Student: The target is phosphoglycolate phosphatase from Thermodesulfobacteriota: MNKIKLLVLDCDGVLFDSKQANTYFYNYILERVGRPPMSPEEIEFIHMHSVNECLAYLFRNMPDKLDLAKNIQKEVSYSLFFDYLVMEKGVKEFLSWAKNYLYIALCTNRTTSTYPLLSHFNLTDYFDYVMDASIVPKSNPRALLQILEHFKTSPKETLYVGDSKVDEALCKACKVSLVAFKNRALNADYYVESFDELKELLLSKFSLSKRS

The starting minibinder is: SAFKEKMQRNFSESLSILRSFDDDEDSNEEIIERLTMEYDAERALLIENGATDEQLAELDEVFQDIVDEVNS

Where do they meet?

Tutor: Two binder helices and their connecting loop cover a nonpolar target patch including Pro141, Leu145 and Ala173, bordered by positively charged Arg142, Lys156 and Lys175. Residues numbered above 100 are the target's; the others are the binder's unless stated. All structures and binding effects here are computed, not measured.

Student: The start is our first reference. Its Glu38 forms a salt bridge with Arg142. How does binding shift, if at all, with Glu38→Phe?

Tutor: Predicted binding shifts sharply downward. No reliable pose emerges, possibly because a neutral ring cannot replace the charge pairing.

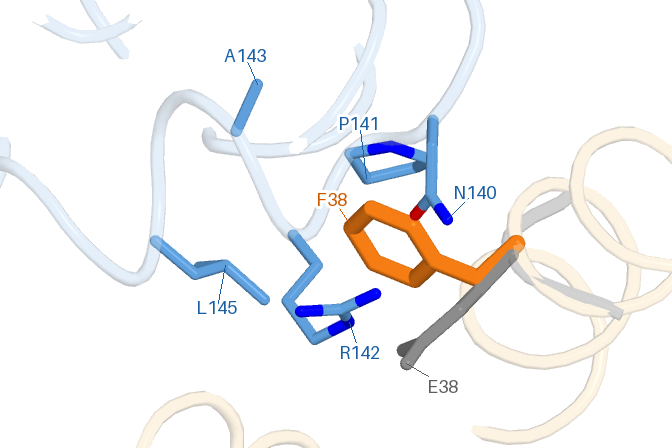
Glu38→Phe overlaid on the earlier pose, with the old side chain gray, the new orange, and target residues including Arg142 blue. Here and below, any dashes link polar atoms that lie close in one sampled model; the text counts only contacts that most of the models share.

Student: Asn10 touches Arg142, and Asp26 pairs with Lys175. Does Asn10→Met/Asp26→Glu gain or lose affinity?

Tutor: It loses predicted affinity. Met10 still touches Arg142 and Glu26 keeps the salt bridge, so the contacts don't explain the loss, and neither mutation can be singled out.

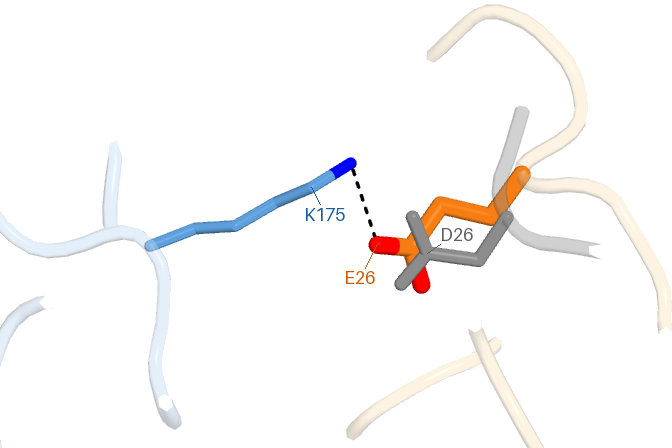
Asp26→Glu beside target Lys175.

Student: Should Glu38→Trp, replacing that partner of Arg142, bind worse than the reference?

Tutor: Yes, it is predicted to bind far worse. No dependable pose is found; the lost charge and added bulk may both contribute.

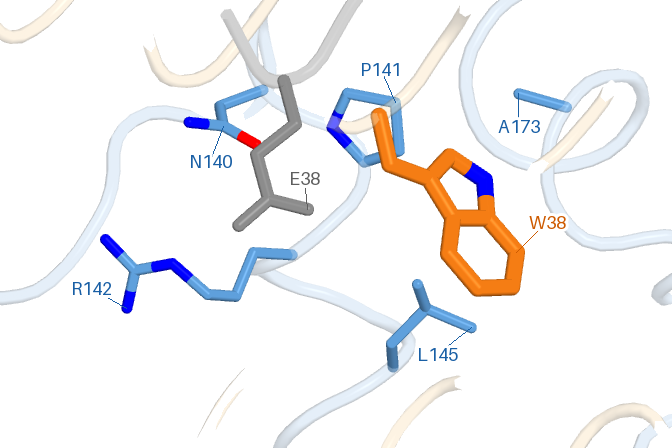
Glu38→Trp near target Pro141, Arg142 and Leu145.

Student: Glu42 hydrogen-bonds to Asn140 and pairs with Arg142. Does Glu42→Arg strengthen, weaken or preserve binding?

Tutor: It weakens it greatly, by this prediction. The pose is uncertain, but a positive side chain would plausibly repel Arg142.

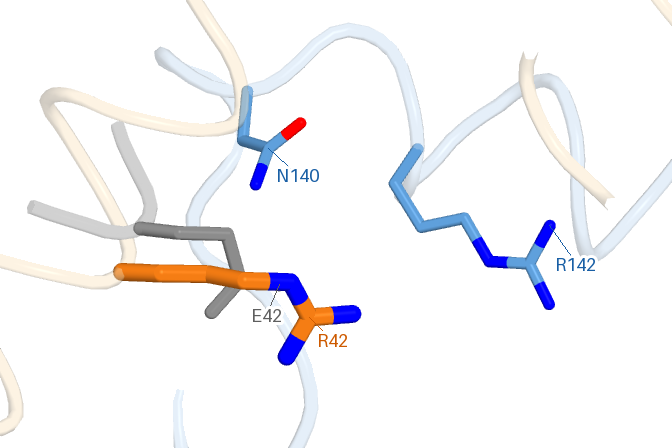
Glu42→Arg with target Asn140 and Arg142.

Student: Loop residue Phe21 rests against Leu148 and Pro155, while Leu45 in the second helix has no lasting target contact. How does Phe21→Tyr/Leu45→Glu shift binding?

Tutor: Upward, in the prediction, making this candidate the reference. Tyr21 touches Pro155, Lys156 and Lys175, and Glu45 reaches Pro137. Ile17 gains Leu148 and Pro155, though Arg34 loses a hydrogen bond to Ala173's backbone. Broader packing may explain the gain, but the two mutations' shares are unknown.

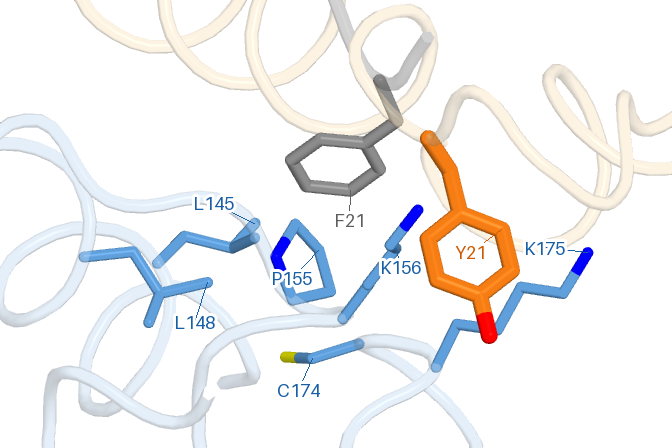
Phe21→Tyr among target Leu148, Pro155, Lys156 and Lys175.

Student: In the first helix, Glu13 pairs with Arg142 but lies near negatively charged Glu149; Ile17 touches Leu145, Leu148, Glu149 and Pro155. Does Glu13→Lys/Ile17→Leu gain or lose affinity?

Tutor: It loses computed affinity. Lys13 touches Glu149, and Leu17 keeps only the nonpolar partners. The missing bridge to Arg142 could be responsible, as could leucine's different branching.

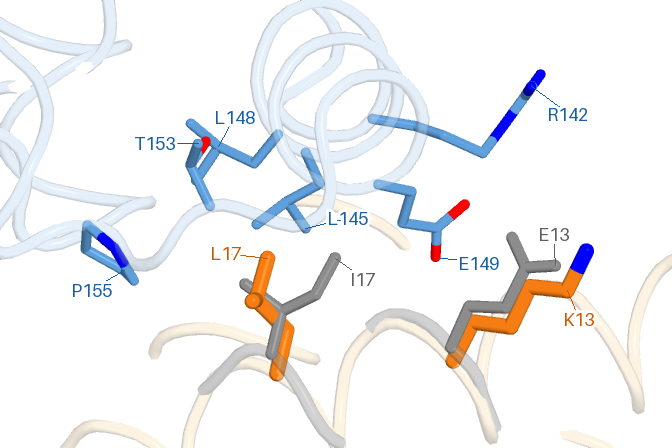
Glu13→Lys/Ile17→Leu facing target Arg142, Leu145, Leu148 and Glu149.

Student: Glu38 now touches Pro141 as well as pairing with Arg142. Should Glu38→Tyr bind worse?

Tutor: Yes, it is expected to bind worse than the reference. Tyr38 lies against Pro141, Arg142 and Leu145, and Glu45 gains a hydrogen bond to Asn140, but these apparently cannot repay the lost salt bridge.

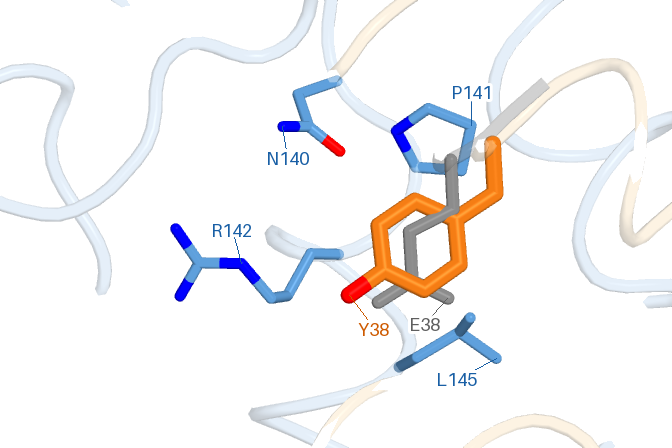
Glu38→Tyr with target Pro141, Arg142 and Leu145.

Student: Asp23 in the loop pairs with Lys156, and Met37 in the second helix touches Ala173. What is your estimate for Asp23→Asn/Met37→Gln?

Tutor: It roughly preserves predicted binding, so the reference stays. Asn23 has no persistent partner, and Gln37 only grazes Pro141 and Ala173, suggesting that the old contacts contribute little.

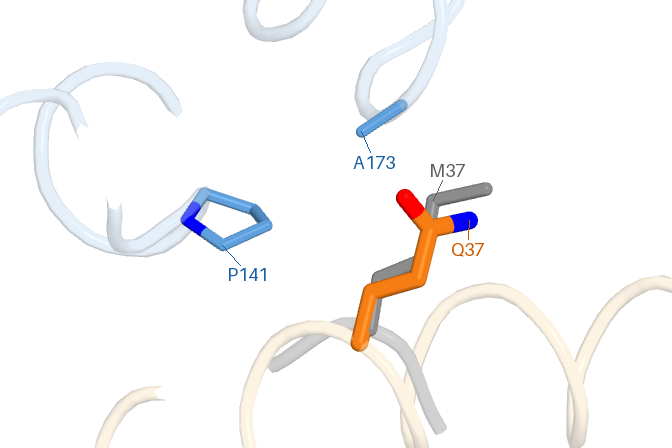
Met37→Gln near target Pro141 and Ala173.

Student: Asp26 makes a salt bridge from the loop to Lys175. Does binding shift with Asp26→Phe?

Tutor: Modelled binding shifts far upward, and this becomes the reference. Phe26 packs against Cys174 and Lys175, Glu25 gains a backbone hydrogen bond to Lys175, and Glu30 takes up the salt bridge. Leu18 gains Leu145, although Ile17 loses Leu148 and Pro155, and Arg34 its hydrogen bond to Lys172's backbone. The ring probably suits cysteine and lysine's hydrocarbon stem, while another acid satisfies the charge.

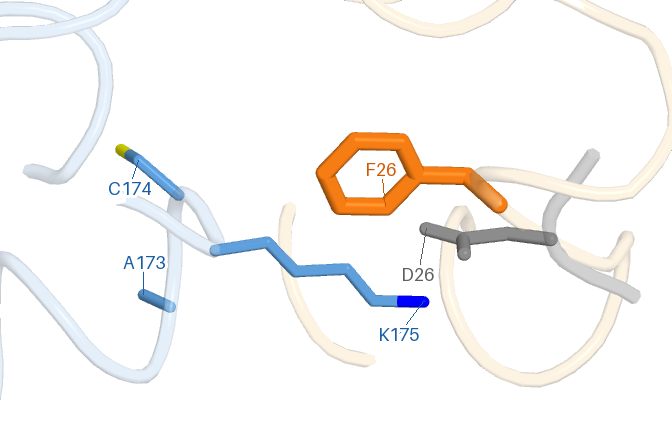
Asp26→Phe by target Cys174 and Lys175, with the old binder overlaid on the new pose.

Student: Here Glu38 touches Asn140 and still pairs with Arg142. Does Glu38→Asn gain or lose affinity?

Tutor: It loses a great deal of predicted affinity. Asn38 hydrogen-bonds to Asn140 but no longer contacts Arg142. Since small and large neutral replacements both fare worse, the missing charge is the likely common cause.

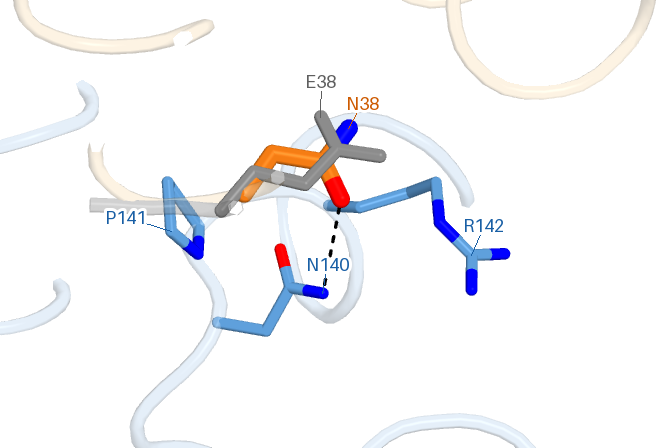
Glu38→Asn beside target Asn140, Pro141 and Arg142.

Student: Arg34, in the second helix, touches Ala173 and hydrogen-bonds to its backbone in this reference. Should Arg34→Val bind worse?

Tutor: No, it is predicted to bind better and becomes the reference. Val34 touches Pro141, Met37 gains Ala169, and Glu38 trades Asn140 for Pro141. Nonpolar packing may help, as may removing a positive charge near a positively charged surface.

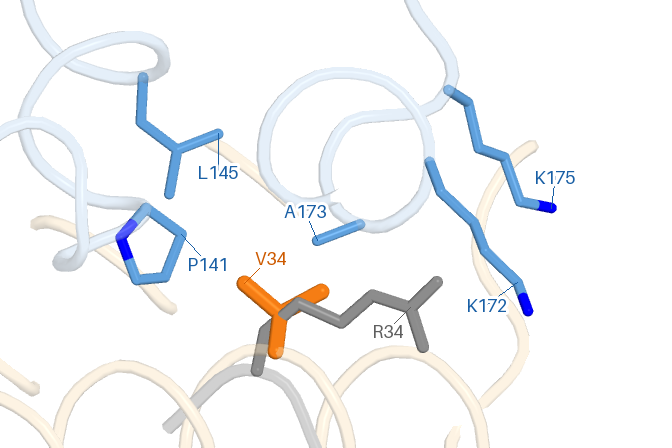
Arg34→Val among target Pro141, Ala173 and Lys175.

Student: Glu25 pairs with Lys156 and has that backbone bond to Lys175; Val34 touches Pro141. Does Glu25→Gln/Val34→Phe strengthen, weaken or preserve binding?

Tutor: It roughly preserves it, by this prediction. Gln25 loses the salt bridge but keeps the backbone bond, and Phe34 adds Leu145, Ala173 and Cys174. Glu48 loses its hydrogen bond to the target's Asn52. Gains and losses may cancel, and the reference stays.

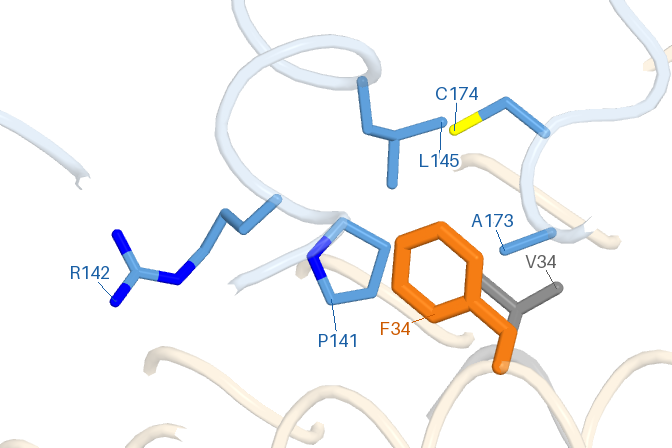
Val34→Phe with target Pro141, Leu145, Ala173 and Cys174.

Student: Phe26 lies against Cys174 and Lys175. How does binding shift with Phe26→Ala?

Tutor: Downward, as modelled. Ala26 scarcely reaches Lys175, and Glu25 loses its packing against Lys156. This suggests that the ring itself contributes, beyond simply replacing aspartate.

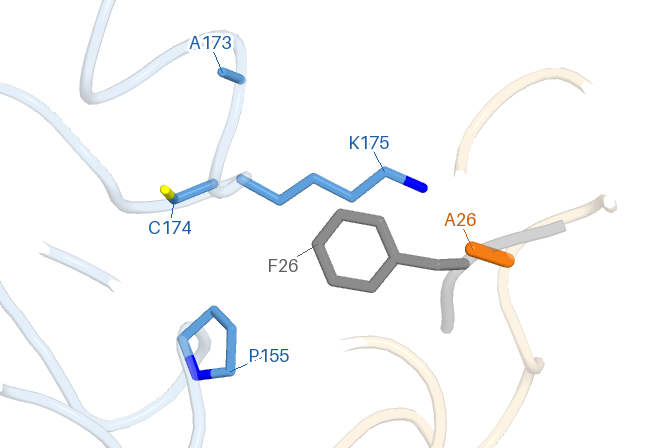
Phe26→Ala near target Cys174 and Lys175.

Student: Does Glu25→Phe, replacing the loop acid that contacts Lys156 and Lys175, gain or lose affinity?

Tutor: Neither; predicted affinity is about unchanged. Phe25 touches Pro155 and both lysines, and Val34 gains Ala173, while Glu48 loses target Asn52. The backbone bond to Lys175 survives, which may explain why this position accepts such different side chains.

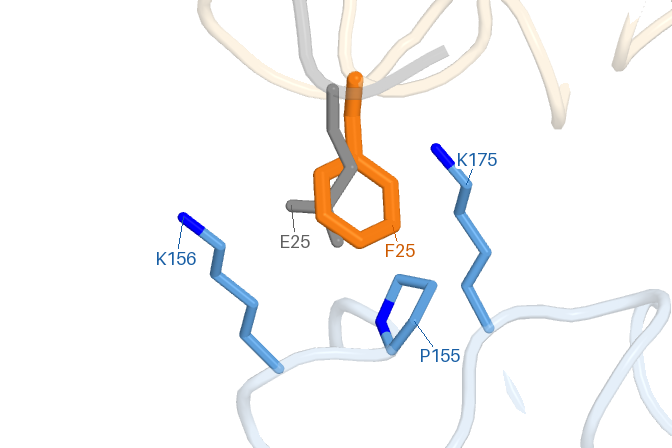
Glu25→Phe beside target Pro155, Lys156 and Lys175.

Student: Met37 touches Pro141, Ala169 and Ala173. Should Met37→Ile bind worse?

Tutor: No, it is expected to bind about like the reference. Ile37 retains only Pro141, and Glu48 again loses target Asn52, so methionine's longer reach seems dispensable.

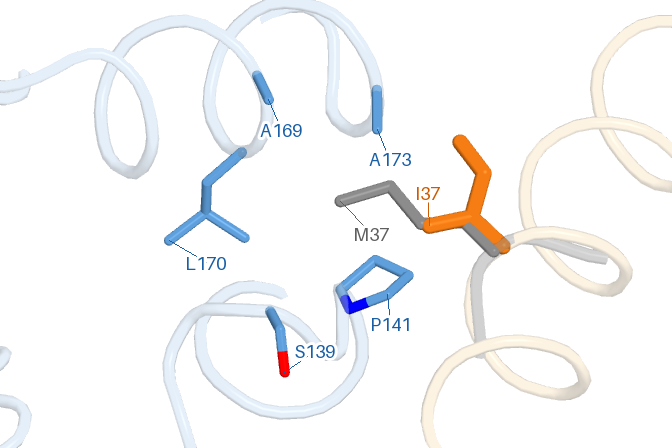
Met37→Ile facing target Pro141, Ala169 and Ala173.

Student: Glu30 in the second helix pairs with Lys175, and Val34 rests on Pro141. What is your estimate for Glu30→Gln/Val34→Tyr?

Tutor: It roughly preserves computed binding. Gln30 hydrogen-bonds to Lys175, while Tyr34 adds Leu145, Ala173, Cys174 and a hydrogen bond to Arg142's backbone. Asn10 loses Arg142, and Glu48 loses target Asn52. The ring's extra contacts may merely offset these losses and the missing salt bridge.

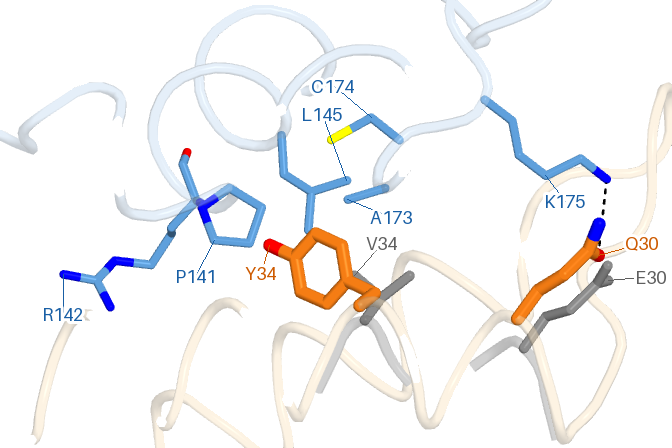
Glu30→Gln/Val34→Tyr among target Pro141, Arg142, Leu145 and Lys175.

Student: Which candidate is best overall?

Tutor: The one carrying Phe21→Tyr/Asp26→Phe/Arg34→Val/Leu45→Glu, predicted to bind far better than the start: SAFKEKMQRNFSESLSILRSYDDDEFSNEEIIEVLTMEYDAERAELIENGATDEQLAELDEVFQDIVDEVNS

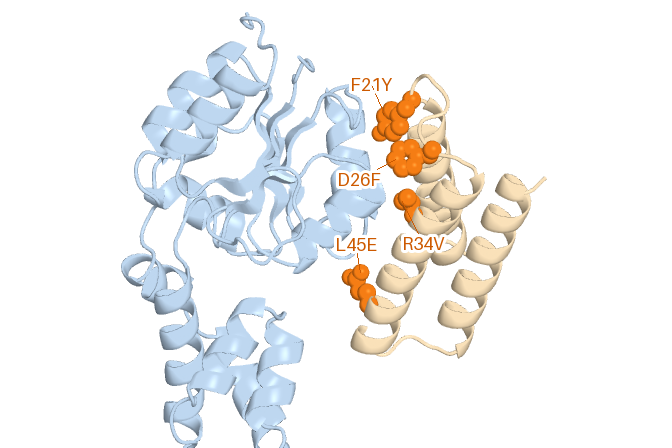
The whole final complex, with the target pale blue, the binder pale orange, and side chains differing from the start as orange spheres.

Student: What does this target want from a binder?

Tutor: The predictions favor glutamates at binder positions 38 and 42, facing Arg142, and a large nonpolar side chain, here phenylalanine, at 26 against Cys174 and Lys175. At 34, beside Pro141, they prefer valine to arginine; aromatic rings there, seen only alongside other mutations, bring no further gain. Tyr21 and Glu45 are favored as a pair, as is keeping Glu13 with Ile17. Positions 25 and 37 appear tolerant.

They argue against neutral replacements at 38, arginine at 42, aspartate or alanine at 26, and Met10 combined with Glu26. Overall, they favor keeping the acids around Arg142 while covering the neighboring surface with nonpolar side chains.